# Side-chain swaps in a minibinder against a DUF2237 domain-containing protein

The site on this DUF2237 domain-containing protein posed a mixed chemical problem. Built mostly from loops, it set aromatic and aliphatic side chains, which favor burial, beside arginines and backbone groups, which need water or polar partners. A 64-residue helical minibinder had to accommodate both. All structures, and the effect of every swap, were inferred from computational predictions rather than measured.

Target sequence: MNNRSEQLNFFNERLEVCSESPMTGYNRNGKCETNAIDLGSHLICATVTKRFLEYTKSMGNDLSTPRPNFRFPGLKDGDNWCLCVSRWVQAQKAGVAPPVVLRATNKKALPYLQNQGLGIEDLENNN

Starting binder sequence: DEEIKKIIEYQKKHIKELIEEYKKKGLSEDELFVAVIKDASKKFPNQSYFVIEQIFLYIVGLDI

A model of the two together, with the target as the first chain:
């Protein structure tokens, strides 16, 4: 069973690039790809907003401050980033989820969303 | 894959314990990272620093 040859978006197509500037992805290859050691499930390509960045920072997830030790440049409003599913869901439940780029979002996120009572429609309809 | 997940869970448990121990010493966030990664790398010499760092980030809840 070869699950590594190609990971797909919700359209059953090859994942599009989420961002190369800033360089995102668990593997820092610009795509929201995952593997067995990606504990955070960095699967949702989102266009981060000021509101989301402020909220997620208040919840212990500071994505605005650069962290060179982790090769993390800091994000600003309008940047795309491969978010951990749990952090996106946390923001969604608070009404501040950032918009999702579905063609760059890994469909492997679906089971995690379903476990939280969410589905594809919630990715499409996030405010 | 099942074997890999088992190894990661074992390492996660130990790294979580290291984080808790060093937090009791009042270390700054940067000092905590340095100390925990150093000790974890010695305990798990066959594990890459990248994976150890990612386990640390997961435990502290940073979506990096």
């Amino acid at each position: 069973m070869n699950n590594r040859s190609e990971q797909l978006n919700f359209f059953n197509e090859r994942l599009e690039v989420c961002s190369e500037s800033p360089m995102t992805g668990y593997n820092r290859n610009g795509k929201c790809e995952t593997n067995a050691i990606d504990l955070g499930s960095h699967l949702i390509c989102a266009t981060v907003t000021k509101r989301f960045l402020e909220y997620t920072k208040s919840m212990g997830n500071d994505l605005s401050t650069p962290r060179p030790n982790f090769r993390f440049p800091g994000l600003k409003d309008g940047d795309n980033w491969c978010l951990c599913v749990s952090r996106w869901v946390q923001a969604q439940k608070a009404g501040v989820a950032p918009p999702v780029v579905l063609r760059a979002t890994n469909k492997k996120a679906l089971p995690y969303l379903q476990n939280q009572g969410l589905g594809i429609e919630d990715l499409e309809n996030n405010n | 894959d099942e074997e890999i997940k088992k190894i990661i869970e074992y390492q996660k448990k130990h790294i979580k314990e290291l984080i808790e121990e060093y937090k009791k010493k009042g270390l700054s966030e940067d000092e905590l990272f340095v100390a925990v990664i150093k000790d974890a790398s010695k305990k798990f010499p066959n594990q890459s620093y990248f994976v150890i760092e990612q386990i640390f980030l997961y435990i502290v809840g940073l979506d990096i």

In the starting model, the binder's first helix touched target I37 and L39, its second reached target R67 and F70, and its third lay against target Y26, L39, G40 and F70. Its C-terminal tail ran past target N61, W81, C84 and R87. Each candidate was made from the template, meaning the best design up to that point. Residues below belong to the binder unless marked as the target's.

## G61→H and D63→N

Both swaps lay in the tail. G61 made a backbone hydrogen bond to target R87, while D63 made backbone hydrogen bonds to target N61 and W81, bonded to the backbone of target C84 and rested against target L83, C84 and R87. The candidate was predicted to bind about as well as the template, which was retained. H61 kept its backbone bond. N63 gained a hydrogen bond to target R87 but lost those to target W81 and C84. I64 took over the bond to target W81, perhaps compensating.

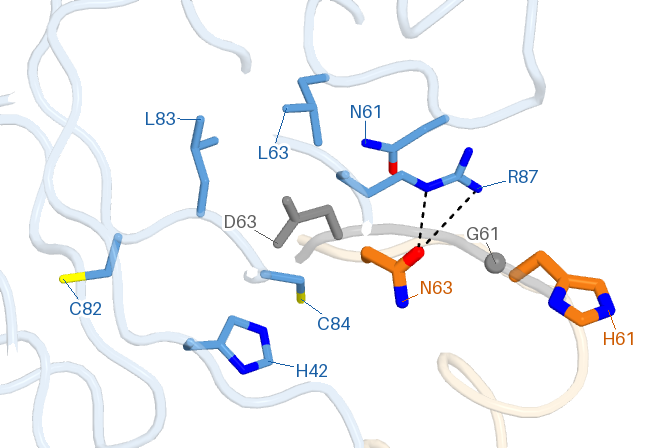
G61→H and D63→N near target N61, C84 and R87, with old side chains in gray, new ones in orange and target residues in blue. Only one of the repeated predictions is pictured each time, with dashes for its possible hydrogen bonds; only those that persist from model to model count as bonds in the text.

## I64→D

The terminal residue, I64, lay against target R67 and F72. With aspartate there, the binder was predicted to bind worse, and it could not be placed reliably on the target. A carboxylate probably made a poor substitute for a hydrocarbon beside the phenylalanine ring, even with an arginine nearby.

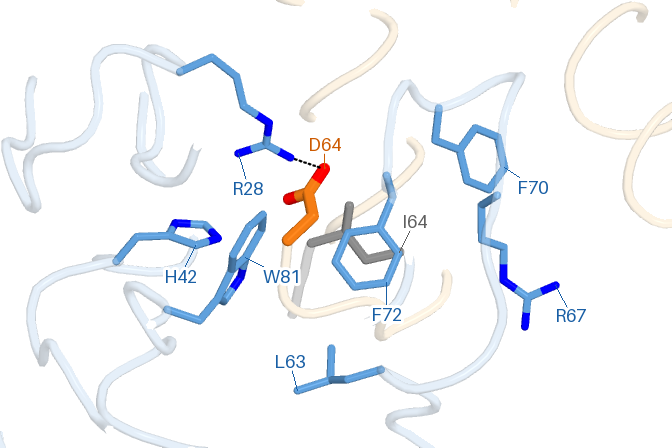
I64→D with target R67, F70, F72 and W81.

## L62→A

In the tail, L62 leaned on target N61. Trimming it to alanine gave a candidate predicted to bind worse. No dependable bound arrangement emerged, but a lone methyl group may have offered too little surface to hold the tail against the target loop.

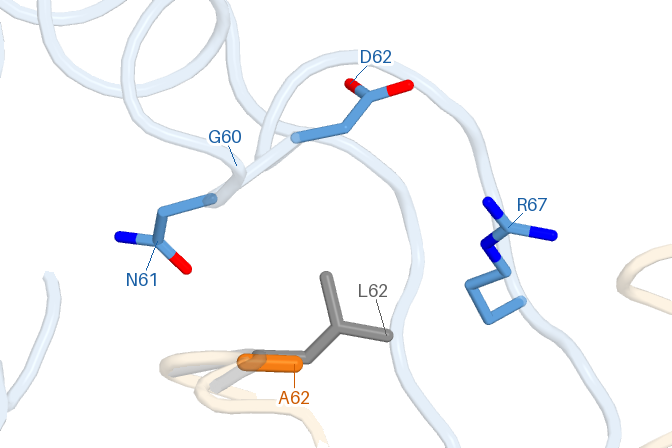
L62→A beside target G60, N61, D62 and R67.

## L62→F

The same leucine, in contact with target N61, was exchanged for phenylalanine. Predicted binding was essentially unchanged, and the template kept leucine. F62 touched target N61 and R67, while I64 lost its contact with that arginine. Together with the alanine result, this suggested that the position needed bulk, either aliphatic or aromatic.

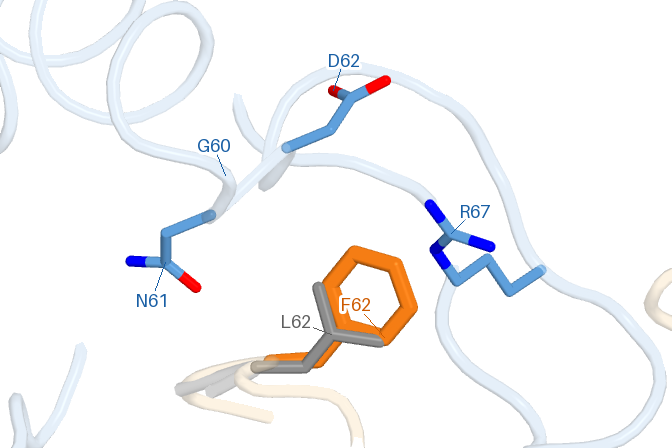
L62→F beside target G60, N61, D62 and R67.

## F33→L

F33, on the second helix, met the ring of target F70. A leucine in its place was predicted to bind comparably and was not adopted. L33 still reached target F70, which lost contact with F56 and gained it with I64. Nonpolar packing apparently sufficed here without a second ring.

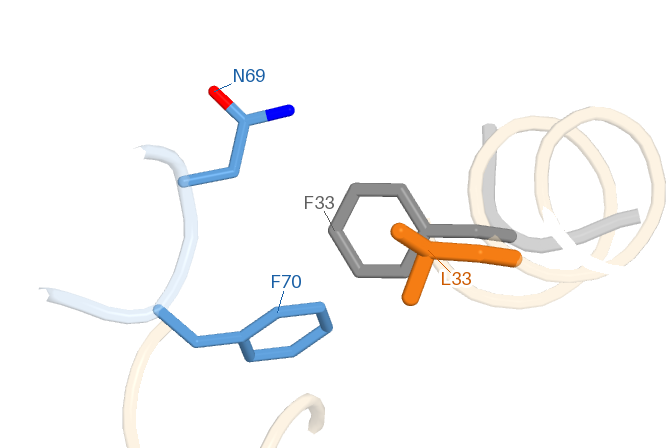
F33→L next to target N69 and F70.

## E29→D

This swap shortened E29, which formed a salt bridge from the second helix to target R67. The candidate was predicted to bind neither better nor worse, so glutamate stayed. D29 had no persistent target contact, and F56 drew away from target F70. The bridge seemed to contribute little, as is common for ion pairs that compete with water.

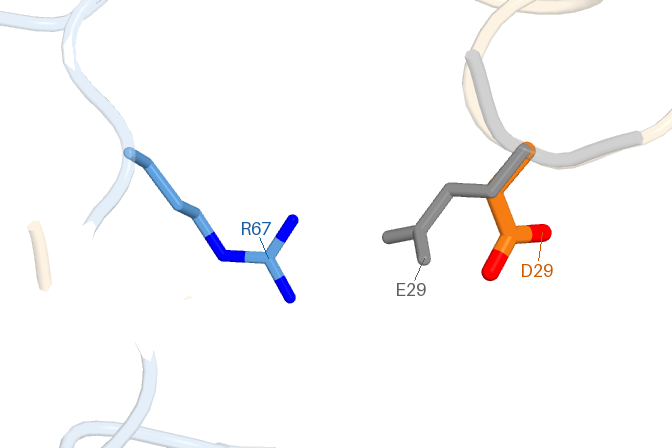
E29→D with target R67.

## I8→F and G61→D

I8, on the first helix, nestled against target I37 and L39, and the G61 backbone bonded to target R87. Introducing phenylalanine and aspartate, respectively, produced a binder predicted to bind worse, with no trustworthy placement on the target. The ring may have crowded the aliphatic patch, or aspartate may have disturbed the tail, but the two effects could not be separated.

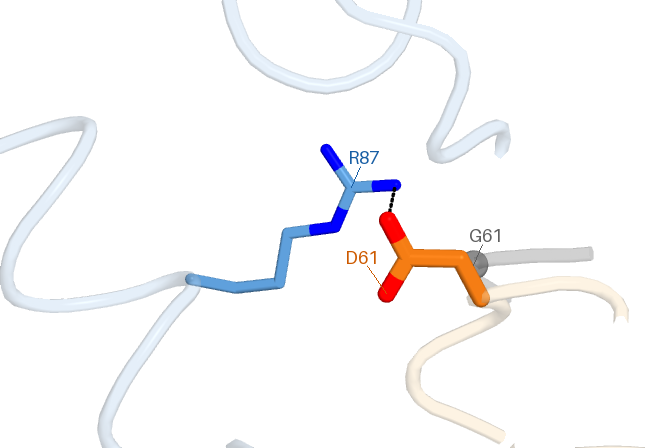
G61→D with target R87.

## L57→K and Y58→F

On the third helix, L57 contacted target F70, and Y58 covered target L39 and G40. Swapping them for lysine and phenylalanine left predicted binding about level, and neither was carried forward. F58 preserved the tyrosine's contacts, suggesting that the hydroxyl was dispensable. K57 still touched target F70, presumably through its methylene groups, but brought a positive charge close to target R28. I64 also came into contact with target F70.

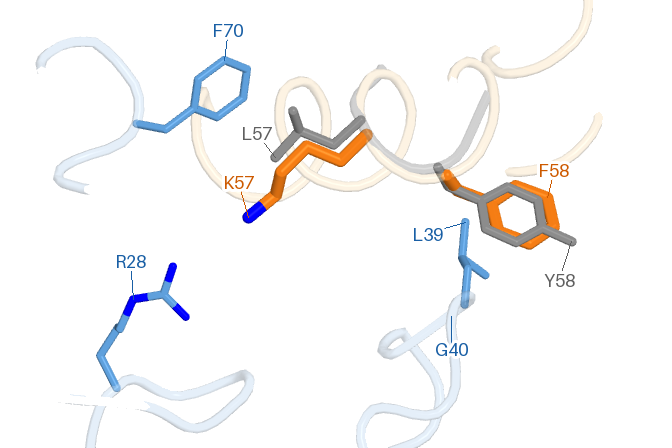
L57→K and Y58→F among target R28, L39, G40 and F70.

## D63→N

Here asparagine alone replaced D63, the tail residue hydrogen-bonded to target N61, W81 and C84. The candidate was predicted to bind much like the template, which remained in place. N63 retained those bonds and the packing against target L83, C84 and R87, and added a bond to the backbone of target C82. I64 gained contact with target F70. The negative charge appeared unnecessary when a similarly sized amide could supply the hydrogen bonds.

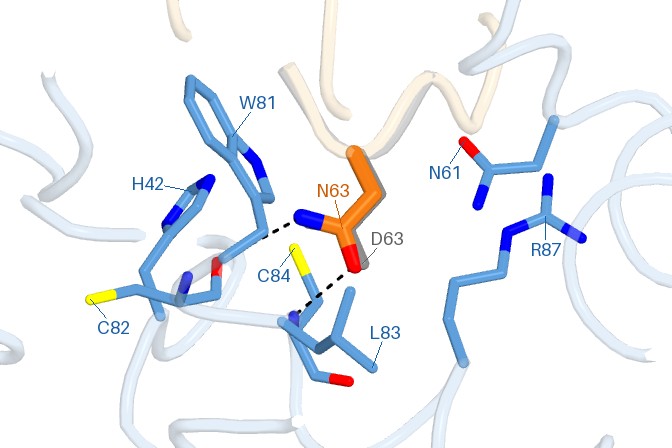
D63→N among target N61, W81, C82, L83, C84 and R87.

## F50→Y

F50, on the third helix, sat against target Y26. Adding a hydroxyl to make tyrosine had no appreciable effect on predicted binding, and the swap was not kept. Y50 maintained the packing and formed a hydrogen bond to the backbone of target Y26. That bond may only have repaid the cost of removing water from the polar groups.

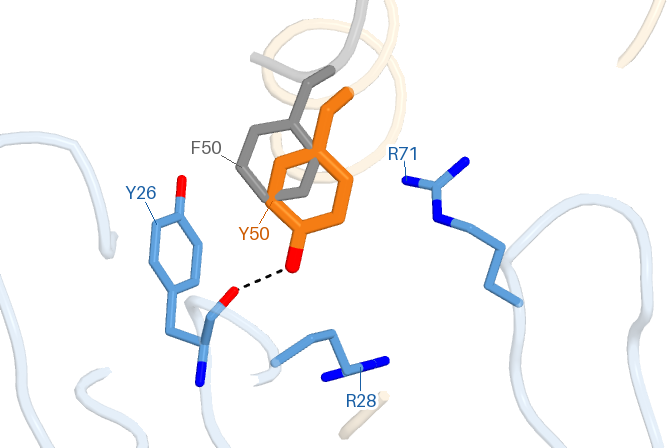
F50→Y near target Y26, R28 and R71.

## S41→A and Q47→A

Neither S41, on the second helix, nor Q47, in the following loop, had a lasting contact with the target. The double alanine candidate was predicted to bind about equally well, leaving the starting design as the template. The alanines made no stable target contacts either, which probably explained the lack of effect.

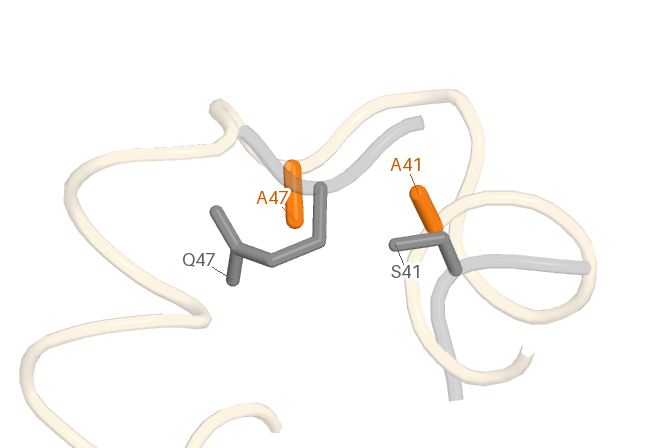
S41→A and Q47→A, with no target residue near enough to be drawn.

## I8→V and F56→Y

I8, against target I37 and L39, was shortened to valine, while F56, on the third helix against target F70, became tyrosine. This candidate was predicted to bind better and became the template. Both new residues kept their predecessors' partners. In addition, K5 now touched target A36, and K12 touched target L39. The smaller valine may have let the first helix settle closer, although neither swap was tested alone and the tyrosine could also have been responsible.

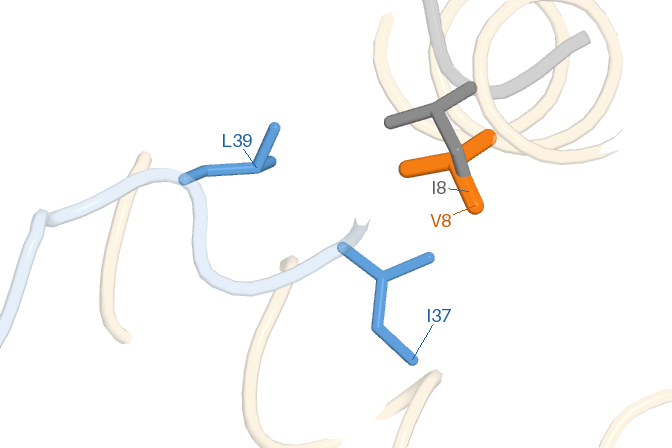
I8→V against target I37 and L39.

## F33→H and V51→L

In the new template, F33 contacted target N69 and F70, and V51, on the third helix, contacted target I37. With histidine and leucine at these positions, the binder was predicted to bind worse. H33 kept only target F70, L51 still met target I37, and D30 gained a salt bridge to target R67. However, V8 lost target I37, and the recently gained K5 and K12 contacts disappeared. The larger leucine may have displaced the first helix, or the polar histidine may have suited target F70 poorly.

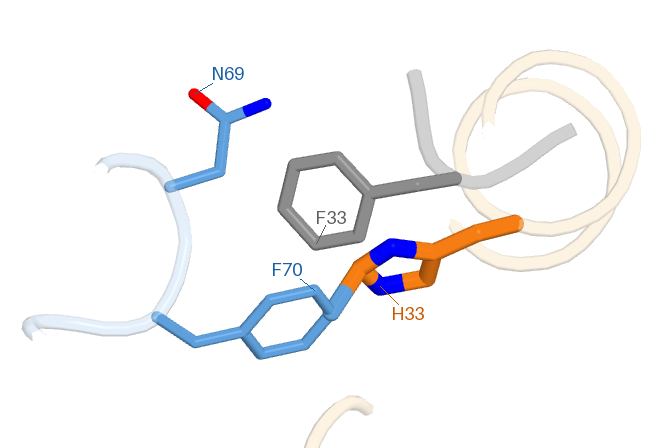
F33→H next to target N69 and F70.

## V8→L and G61→Y

Leucine replaced V8, which rested on target I37 and L39, and tyrosine replaced G61, the backbone partner of target R87. The pair was predicted to bind far worse, and no reliable complex was obtained. Leucine's different branching or tyrosine's bulk could have caused a misfit. Because histidine had been tolerated at position 61 in an earlier pair, the loss of glycine alone was an unlikely explanation.

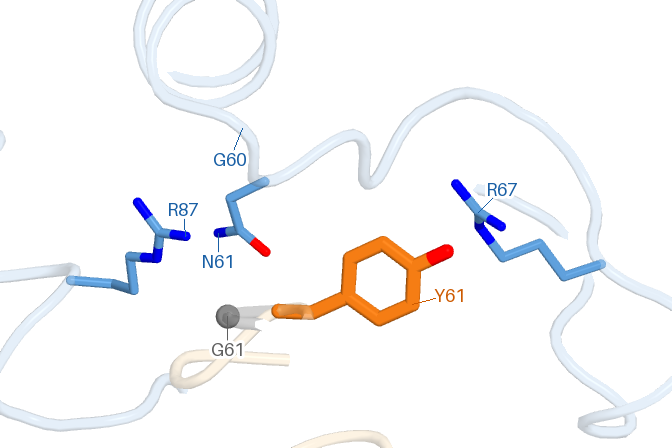
G61→Y, with the variant laid onto the template's pose, near target G60, N61, R67 and R87.

## I4→A

I4, early in the first helix, only grazed target I37. The alanine candidate was predicted to bind better, and A4 joined V8 and Y56 in the template. Alanine made similarly marginal contact with target I37, so the contacts did not explain the gain. Its strong preference for helices or its smaller size at the interface edge may have helped.

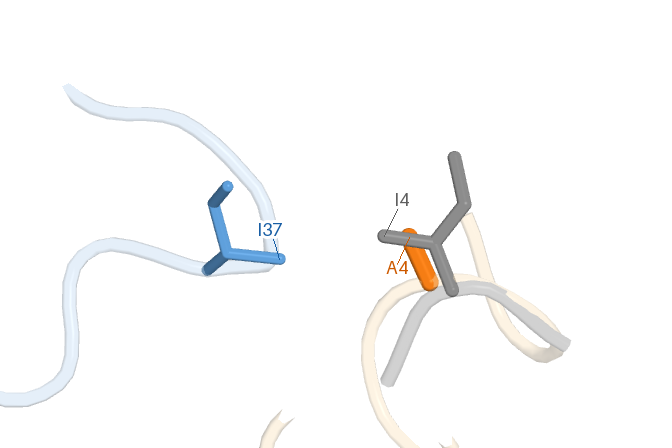
I4→A near target I37.

## F50→H

F50, still lying against target Y26, was changed to histidine. The resulting binder was predicted to bind better and became the template. H50 kept the packing and hydrogen-bonded to the backbone of target Y26, while K12 lost contact with target L39. Tyrosine had made such a bond in an earlier template without benefit, so the bond alone seemed insufficient. The smaller imidazole may have combined it with a more comfortable fit.

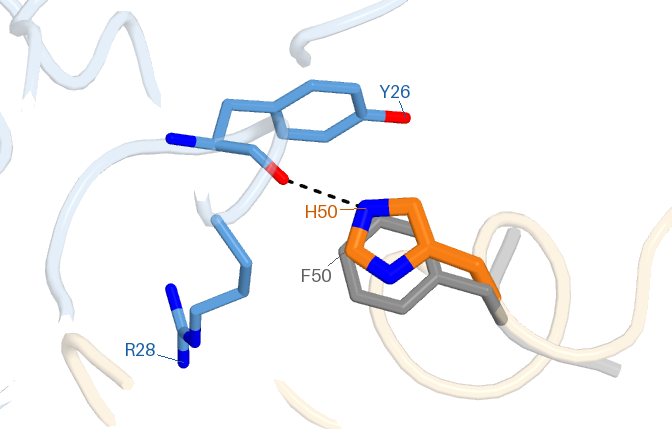
F50→H near target Y26 and R28.

## V8→I and D63→Q

V8, against target I37 and L39, reverted to isoleucine, and glutamine replaced D63, which held its original hydrogen bonds and by now also touched target L63. The candidate was predicted to bind far worse. I8 kept the valine's partners. Q63 retained the bond to target N61 and packing against target C84 and R87, but lost the bonds to target W81 and C84 and contact with target L63 and L83. These losses pointed to glutamine's extra length, though the reversion may have added to the cost.

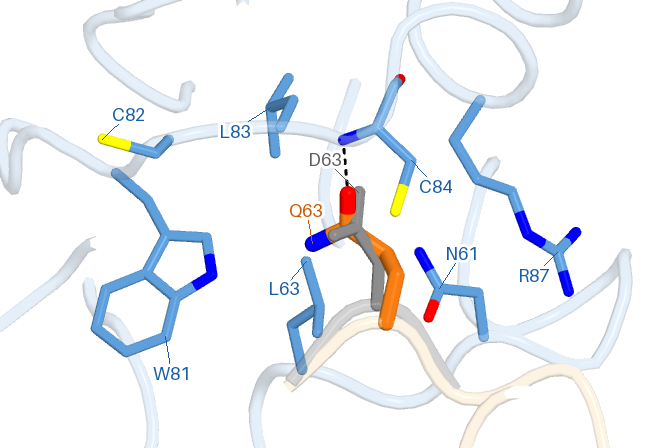
D63→Q among target N61, L63, W81, L83, C84 and R87.

## D63→Y

Tyrosine was introduced on its own at D63, the hydrogen-bonding partner of target N61, W81 and C84. This binder was predicted to bind worse than the template. Y63 still bonded to target N61 and touched target C84 and R87, but the other hydrogen bonds and the contacts with target L63 and L83 were gone. The ring was probably too large to sit where aspartate had.

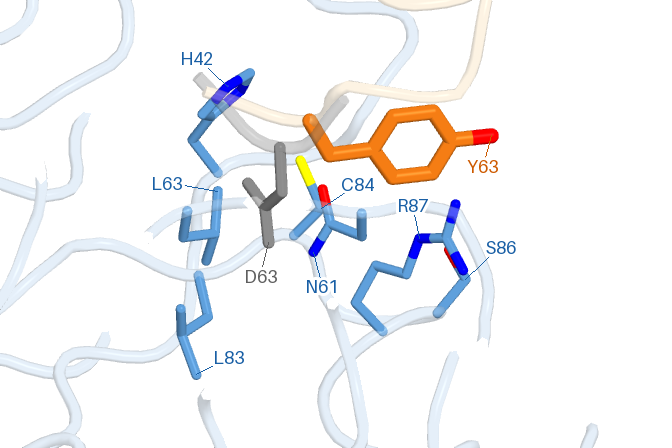
D63→Y among target H42, N61, L63, L83, C84 and R87.

## D63→E

Glutamate preserved the charge of D63 while lengthening the side chain that bonded to the backbone of target C84. It too was predicted to bind worse, and aspartate stayed. E63 showed the same reduced contacts as glutamine and tyrosine, reaching only target N61, C84 and R87. Since asparagine had been tolerated, length appeared to matter more than charge.

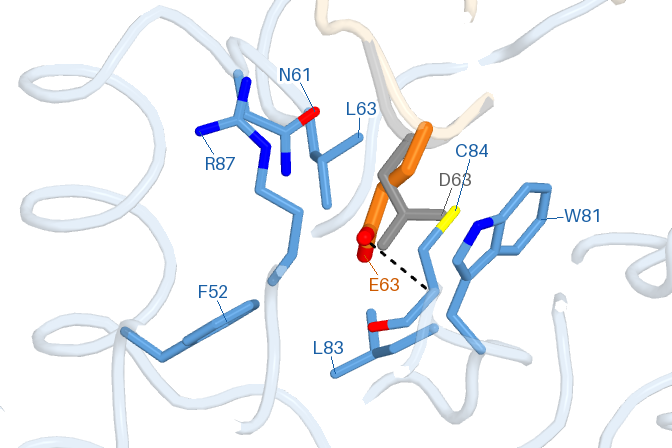
D63→E among target N61, L63, W81, L83, C84 and R87.

## I4→A, I8→V, F50→H and F56→Y together

The best design carried these four swaps. It was predicted to bind far better than the starting design, and its interface was modelled with confidence.

Final binder sequence: DEEAKKIVEYQKKHIKELIEEYKKKGLSEDELFVAVIKDASKKFPNQSYHVIEQIYLYIVGLDI

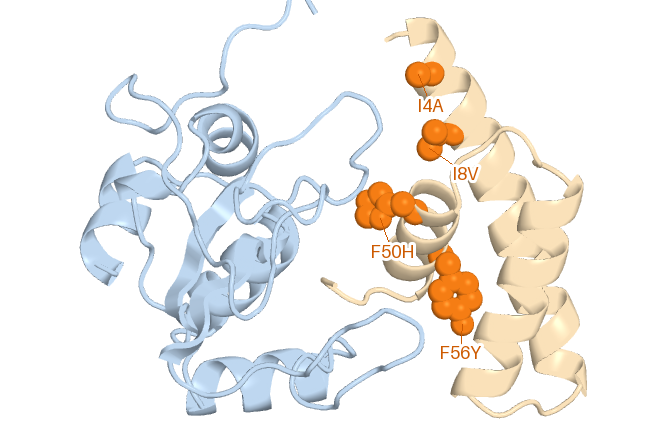
The whole final complex, with the target in pale blue, the binder in pale orange and side chains that differ from the start as orange spheres.

The predictions favored a tail anchored by a short polar residue at position 63, either aspartate or asparagine, hydrogen-bonded to target N61, W81 and C84. They also favored substantial nonpolar neighbors: leucine or phenylalanine at 62, and isoleucine at 64 against target F72.

Along the helices, they favored nonpolar or aromatic surfaces at 33, 56 and 57 around target F70, a ring at 58 over target L39 and G40, and histidine at 50 against target Y26. Near target I37 and L39, the preferred design used compact side chains, with alanine at 4 and valine at 8 and 51, although only the alanine was tested alone. Salt bridges joined E29 to target R67 and E53 to target R71, but the former appeared dispensable and the latter was untested.

The predictions argued against longer side chains at 63, alanine at 62 and aspartate at 64. Less certainly, because the swaps came in pairs, they disfavored phenylalanine or leucine at 8, aspartate or tyrosine at 61, and histidine at 33 with leucine at 51. Overall, they favored side chains sized to fit the site over the simple addition of charges or hydrogen bonds.